Q: What chemical problem does this site pose for an antibody?

A: The target, a cold shock domain-containing protein from Planctomycetota, presents aromatic side chains on its strands, bordered by both basic and acidic residues. A binder has to cover the rings while accommodating charges of either sign. Every structure and outcome here is computed, and none has been measured.

Q: Take these sequences, numbered sequentially along each chain.

Target: MSNQPVPGDRLNTEGAVKWFDSRKGFGFIVGPNGEDIFVHYSVIQGDGFKALDDGTQVKYEAEFTPKGWRATAVSLSGGATDSSPEVVVRPQHQRTPSR

Starting antibody Fv, the initial baseline: VH: EVKLVESGGGLVQPGGSLRLACATSGFDDDDNGMSWVRQPPGKALEWLGFIINIDGVVTTEYSASVKGRFTISRDNSQSSLYLQMNTLRAEDSATYYCARIDLKTKGTFDYWGQGTLVTVSA VL: DIVMTQSPSSLAVSAGEKVTMNCKSSQSLLKRSGAPRFLAWYQQKPGQSPKLLIYWLSTRYSGVPDRFTGSGSGTDFALTISSVQAEDLAVYYCKQNFDDDTFGGGTKLEIK

In silico complex, binder last:
Amino acid sequence: MSNQPVPGDRLNTEGAVKWFDSRKGFGFIVGPNGEDIFVHYSVIQGDGFKALDDGTQVKYEAEFTPKGWRATAVSLSGGATDSSPEVVVRPQHQRTPSR
Amino acid sequence: EVKLVESGGGLVQPGGSLRLACATSGFDDDDNGMSWVRQPPGKALEWLGFIINIDGVVTTEYSASVKGRFTISRDNSQSSLYLQMNTLRAEDSATYYCARIDLKTKGTFDYWGQGTLVTVSA
Amino acid sequence: DIVMTQSPSSLAVSAGEKVTMNCKSSQSLLKRSGAPRFLAWYQQKPGQSPKLLIYWLSTRYSGVPDRFTGSGSGTDFALTISSVQAEDLAVYYCKQNFDDDTFGGGTKLEIK
């Protein structure tokens, strides 16, 4: 049988966003072996969580926990997927999505 | 063995307040989401709001019909979800359900409680 | 706000018949580059709480029989039961979570 990850195992790599809900503030990255890597908006650099369409390439760090793989840091990969960010002025307290 | 049990429903006068509780068990207190949904007798389901707690960061959203009057909160030490309802109106009469938000399915409601009835009448 | 409209409001069929019920959204539920993840169906049997039936447009929740099929596109969605069983007596609700969460008005299925 294949080796299972153990708590404390880590990833530091690139992958594609499976999906991300910017309103609810969470989603998943597709891991190297097809795993679901859980992502909370708070570990995504800046306001990058609003640019995480399906398939967006990201650099991420993750740790395996009893609940599964969990991202600890996420950033957009280099500018091949995005030209320049638009100027966006955001108060710090508005990191969470709202209606 | 996920279990959700609502309580606190009853008869209340218009303009009054009521607090519903949802006892939760069978899943972790962290990294989950909960929602309240109501159903007036003989009518359709109506979503009211959610609360999502991930890494100690709490996010709430409310439907327009209850925003400003209802508040969703969570007490992880008691494994309880609450709905504080203020300024109640006759149209708030309904069975109130709590439901768990399945994080892997982008927010579908995979477990529901049995419901608790709220009747608002003069 | 996205309005979800279900039709018909009720229908009655004989056991073994195929039934299709419809759900229409007032706005497209497709992201430009995304998979169809914003539509779900719930079943509510008489006297019971709702239960999740279909999520992500067409994926059956655990334990749901394969006679239940979800389908659709952008604004037009359907739930099909290929061979209705007596136990399928229920009200069926579609729900979107593209923006907030909005249920349709429901379709009541009766078995003749």

What does heavy-chain I54A do in CDR-H2?

A: It comes out behind in the prediction. Ile54 lies against the target's Phe26, Phe38 and His40. Alanine keeps the latter two and adds a backbone hydrogen bond with His40, but no longer reaches Phe26. The larger side chain probably covers this aromatic patch better.

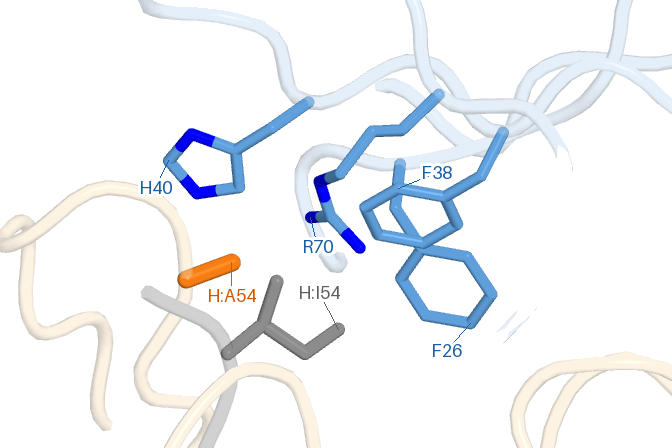
Heavy-chain I54A beside target Phe26, Phe38 and His40, with the old side chain gray, the new one orange and target residues blue. In every panel, a dashed line is a polar contact in that particular model; the discussion ignores those that don't recur across predictions.

Q: What about heavy-chain D28N + F50L, in CDR-H1 and CDR-H2?

A: Predicted binding is reduced. Neutral Asn28 gives up the aspartate's salt bridge to target Lys67, and Leu50 only grazes target Lys24, where the phenylalanine rested. Heavy-chain Ile52 also leaves Phe26, although light-chain Lys31 gains a hydrogen bond to the target's Phe20 backbone. Either substitution could be responsible.

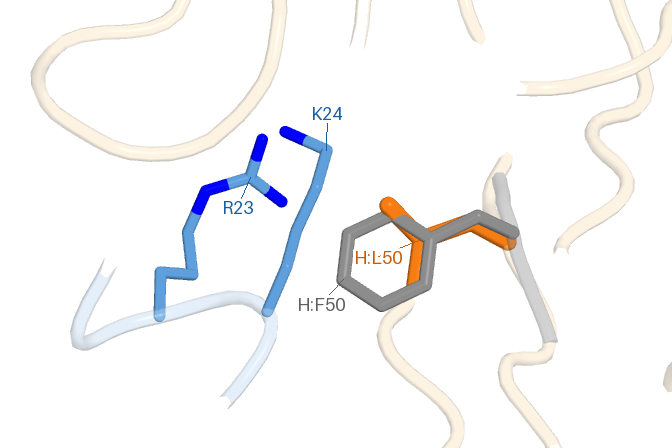
Heavy-chain F50L near target Arg23 and Lys24.

Q: How does light-chain D100K fare in CDR-L3?

A: This design is a poorer predicted binder. Aspartate and lysine both merely brush target Arg23, and the antibody sits differently. A positive charge near arginine may be unwelcome, but the contacts do not settle the cause.

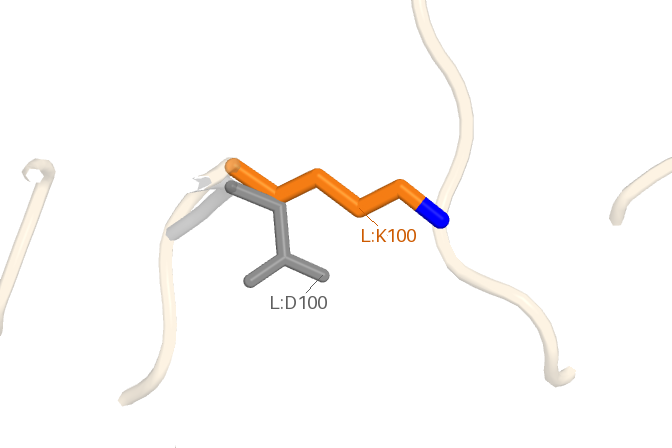
Light-chain D100K, with the old binder overlaid on the new pose and no target residue close enough to draw.

Q: And light-chain D99F, next door?

A: Predicted binding is essentially unchanged, so the baseline stays. Phenylalanine loses Asp99's salt bridge and backbone hydrogen bond with target Arg23. As the antibody moves, heavy-chain Ile52 leaves Phe26, but light-chain Asn97 picks up a backbone hydrogen bond with Arg23 and light-chain Arg32 meets target Ser83. These exchanges may cancel out.

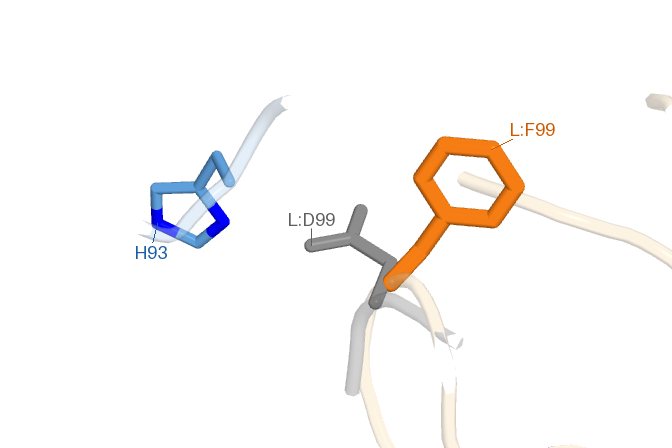
Light-chain D99F near target His93, with the old binder overlaid on the new pose.

Q: What happens with heavy-chain D31S in CDR-H1?

A: The substitution is predicted to destabilize the complex. Asp31 pairs with target Lys67 and Arg70, whereas serine makes no lasting contact. Heavy-chain Asp30 steps in at Lys67, and light-chain Lys31 bonds to the target's Phe20 backbone, but these apparently cannot replace a carboxylate serving both basic residues.

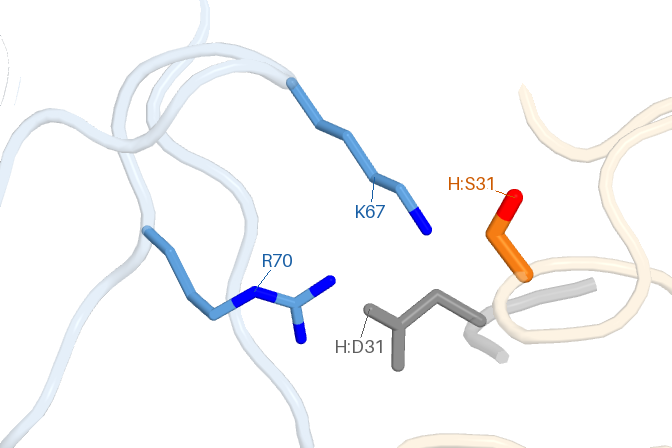
Heavy-chain D31S with target Lys67 and Arg70.

Q: What comes of heavy-chain I52G in CDR-H2?

A: It falls far behind in the prediction. Ile52 nestles against target Lys24 and Phe26, and with glycine the antibody cannot be placed reliably at all. Removing the side chain plausibly empties a hydrophobic space and loosens the loop.

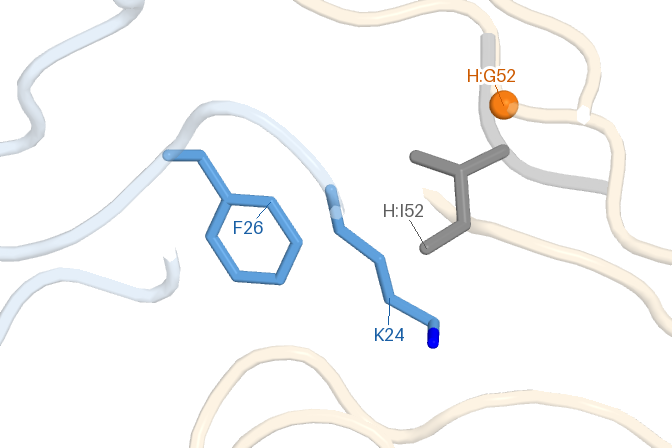
Heavy-chain I52G with target Lys24 and Phe26.

Q: How about heavy-chain K104R + light-chain R32Y, in CDR-H3 and CDR-L1?

A: Predicted binding is improved, and this becomes the baseline. Lys104 only skimmed target Trp19 and Phe28; in the adjusted pose, Arg104 forms a salt bridge with target Asp36. Arg32 had no consistent partner, while Tyr32 hydrogen-bonds to the target backbone at Val17 and Lys18 and lies against Asp54 and Gly55. Both positions become engaged, so neither can take sole credit.

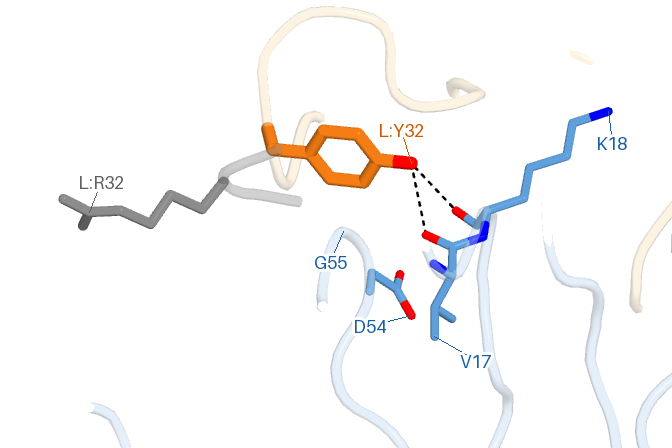
Light-chain R32Y with target Val17, Lys18, Asp54 and Gly55, the old binder overlaid on the new pose.

Q: What does heavy-chain D28S + L103I do, in CDR-H1 and CDR-H3?

A: The pair comes out behind in the prediction. Ile103 touches target Phe26 as leucine did, but Ser28 drops the salt bridge to Lys67. The antibody repositions, bringing heavy-chain Asp31 against Lys67 and light-chain Asp99 to target Arg99. The lost charge is a reasonable suspect, though isoleucine's different branching could also matter.

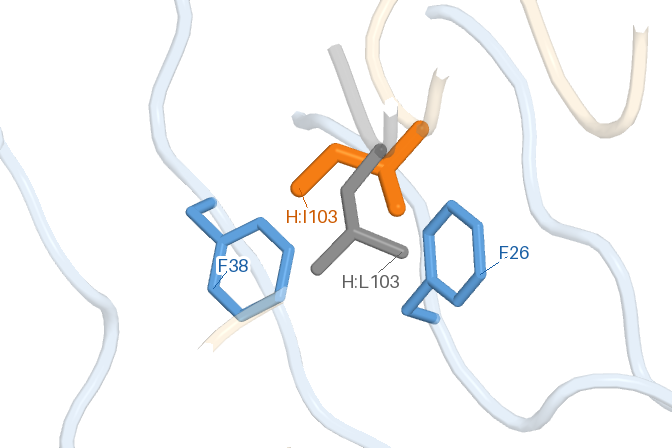
Heavy-chain L103I near target Phe26 and Phe38.

Q: And light-chain D100E?

A: Predicted binding is reduced. In this baseline Asp100 has a salt bridge to target Arg23, which glutamate hardly contacts. The pose changes too: light-chain Tyr32 leaves target Asp54 and Gly55, and light-chain Phe38 leaves Trp19, while light-chain Arg37 engages Trp19 and Asp54. The charge is identical, so fit seems to matter here.

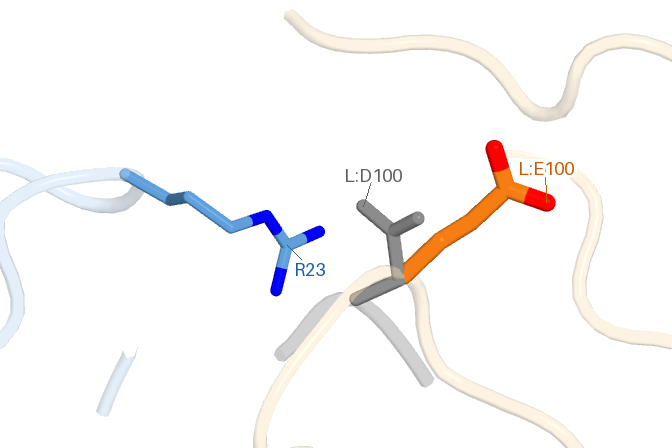
Light-chain D100E near target Arg23, with the old binder overlaid on the new pose.

Q: What is the effect of heavy-chain I52T?

A: It makes a poorer predicted binder. Isoleucine rests on target Lys24, but threonine only grazes it, and the antibody shifts. Threonine is also branched, yet smaller and more polar, which suggests that this position needs hydrophobic bulk against the lysine's carbon chain.

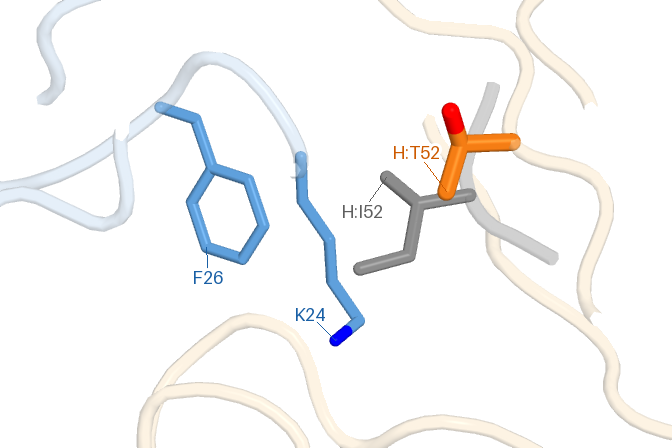
Heavy-chain I52T with target Lys24 and Phe26.

Q: How does heavy-chain V57I + light-chain D100Y fare, in CDR-H2 and CDR-L3?

A: Together they are predicted to stabilize the complex, and both carry forward. Ile57 keeps valine's contacts with target His40 and Tyr41, with a little more bulk. In a shifted pose, Tyr100 trades the salt bridge for a hydrogen bond and close packing with target Arg23. An aromatic ring can suit arginine's flat guanidinium group, but the individual contributions remain unresolved.

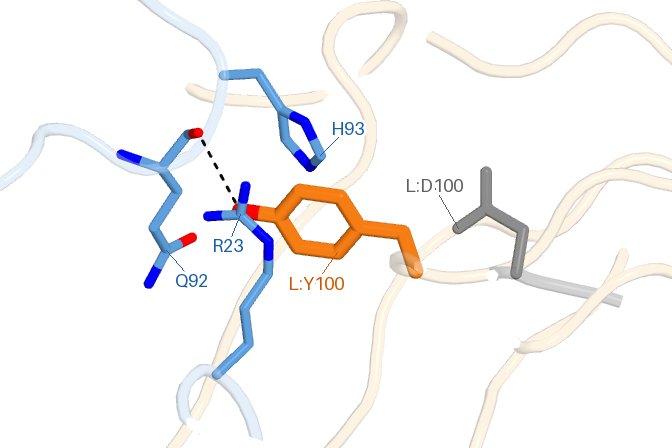
Light-chain D100Y with target Arg23, Gln92 and His93.

Q: What about heavy-chain D31N + I52T?

A: Predicted binding is sharply reduced, and no dependable arrangement emerges. The baseline has Asp31 paired with target Lys67 and Arg70, and Ile52 against Lys24 and Phe26. Changing either position alone was unfavorable earlier, so losing charge and hydrophobic bulk together may compound the damage.

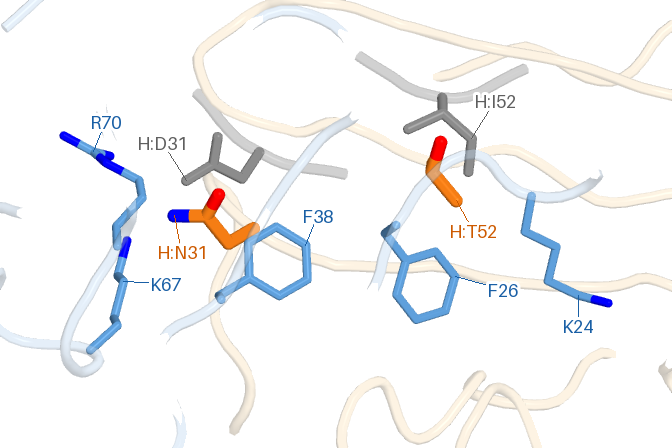
Heavy-chain D31N + I52T with target Lys24, Phe26, Lys67 and Arg70.

Q: And heavy-chain I101D + K106L, both in CDR-H3?

A: This design is a much poorer predicted binder. Asp101 forms a salt bridge with target Lys24, which isoleucine scarcely reached. Leu106 keeps lysine's contacts with target Trp19 and Asp21 and adds Lys24 and Phe26, but loses the Asp21 salt bridge. Light-chain Lys31 and Tyr32 leave target Asp54 as light-chain Arg37 takes it up. Crowding Asp21 without a polar partner, or partly burying Asp101, could outweigh the new contacts.

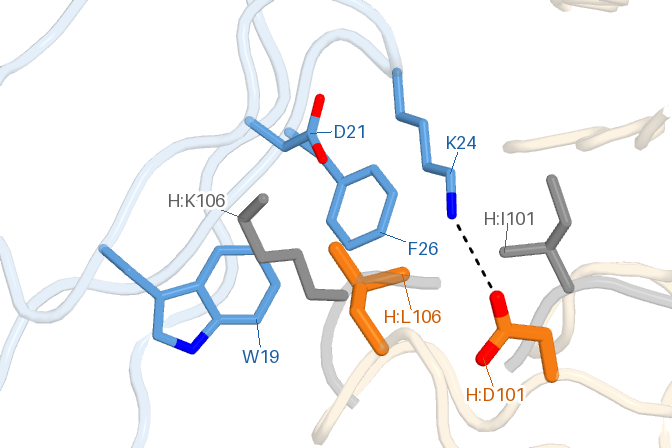
Heavy-chain I101D + K106L with target Trp19, Asp21, Lys24 and Phe26.

Q: What happens with heavy-chain T59I + light-chain K31D, in CDR-H2 and CDR-L1?

A: The prediction puts it far behind. Thr59 lightly touched target Arg23 and Lys24, whereas Ile59 meets Tyr41. Lys31 lay against target Asp54, but Asp31 only brushes Lys18. As the antibody moves, heavy-chain Ile52 loses Phe26, heavy-chain Lys106 its Asp21 salt bridge, and light-chain Tyr32 its bond to Lys18. Repulsion from Asp54 may contribute, though neither substitution is isolated.

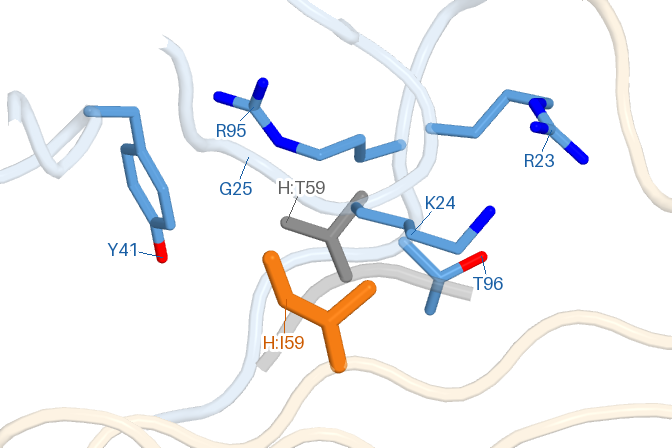
Heavy-chain T59I with target Arg23, Lys24 and Tyr41.

Q: What does heavy-chain K106S do?

A: It comes out ahead in the prediction and becomes the baseline. Serine replaces the salt bridge to target Asp21 with a hydrogen bond, stays against Trp19, and adds Phe26 and a backbone hydrogen bond with Lys24. Heavy-chain Ile101 now settles against Lys24 and light-chain Tyr32 switches to target Asp53, while light-chain Lys31 and Phe38 release Asp54 and Trp19, respectively. A small hydroxyl side chain may let the loop approach more closely while still satisfying Asp21, which leucine cannot do.

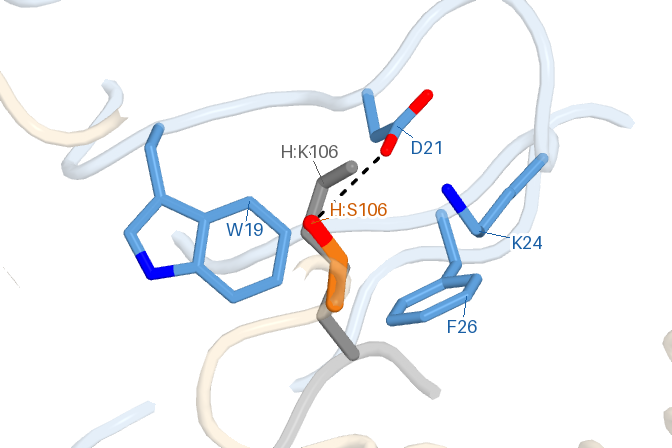
Heavy-chain K106S with target Trp19, Asp21, Lys24 and Phe26.

Q: How about heavy-chain D31Y + F50V?

A: The combination is predicted to destabilize the complex greatly. Tyr31 lies against target Phe28, Phe38 and Lys67 but forfeits the ionic pairing with Lys67 and Arg70. Val50 only skims Lys24, where phenylalanine covered Arg23 and Lys24. The antibody shifts, and heavy-chain Asp28, Ile57 and Ile101 lose packing contacts. New aromatic contacts apparently cannot offset the combined losses.

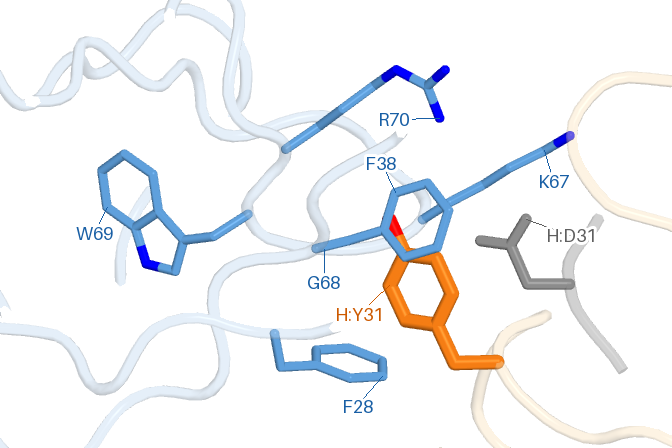
Heavy-chain D31Y with target Phe28, Phe38, Lys67 and Arg70, the old binder overlaid on the new pose.

Q: Which design is best overall?

A: The one carrying heavy-chain V57I + K104R + K106S and light-chain R32Y + D100Y. It is a far better predicted binder than the start, with a confidently modelled interface, although Arg104 is no longer among its main contacts.

Its sequence: VH: EVKLVESGGGLVQPGGSLRLACATSGFDDDDNGMSWVRQPPGKALEWLGFIINIDGIVTTEYSASVKGRFTISRDNSQSSLYLQMNTLRAEDSATYYCARIDLRTSGTFDYWGQGTLVTVSA VL: DIVMTQSPSSLAVSAGEKVTMNCKSSQSLLKYSGAPRFLAWYQQKPGQSPKLLIYWLSTRYSGVPDRFTGSGSGTDFALTISSVQAEDLAVYYCKQNFDYDTFGGGTKLEIK

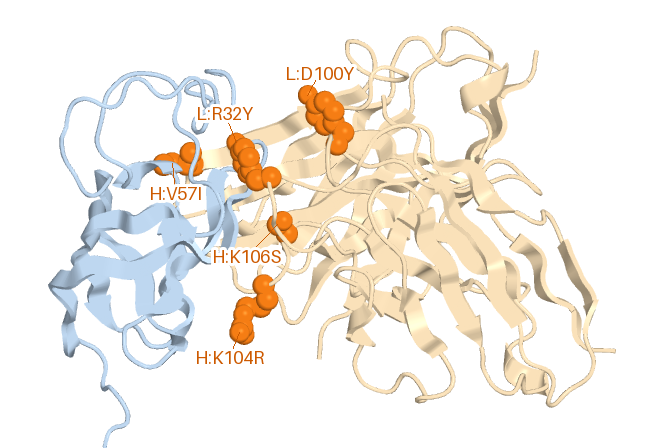
The whole final complex, with the target pale blue, the binder pale orange and side chains that differ from the start as orange spheres.

Q: So what does this target want from a binder?

A: The predictions favor a hydrophobic center with well-fitted polar partners around it. Heavy-chain Ile52, Ile54, Ile57 and Leu103 cover the target's Phe26, Phe38, His40 and Tyr41, while heavy-chain Phe50 and Ile101 lie against Lys24. The target's Lys67 and Arg70 are met by heavy-chain aspartates at 28, 31 and 55, with the clearest evidence for 31. Beside target Trp19 and Asp21, heavy-chain position 106 does best with a small hydrogen-bonding serine.

On the light chain, the favored design has Tyr32 at target Asp53, Arg37 at Trp19 and Asp54, and Tyr100 at Arg23, though each tyrosine arrived with another substitution. Light-chain Asp99 also pairs with Arg23 but appears replaceable.

The predictions argue against shrinking heavy-chain Ile52 or Ile54, neutralizing the CDR-H1 aspartates, or placing lysine or glutamate at light-chain 100. They also caution against gaining a local contact at the cost of those that seat the rest of the antibody.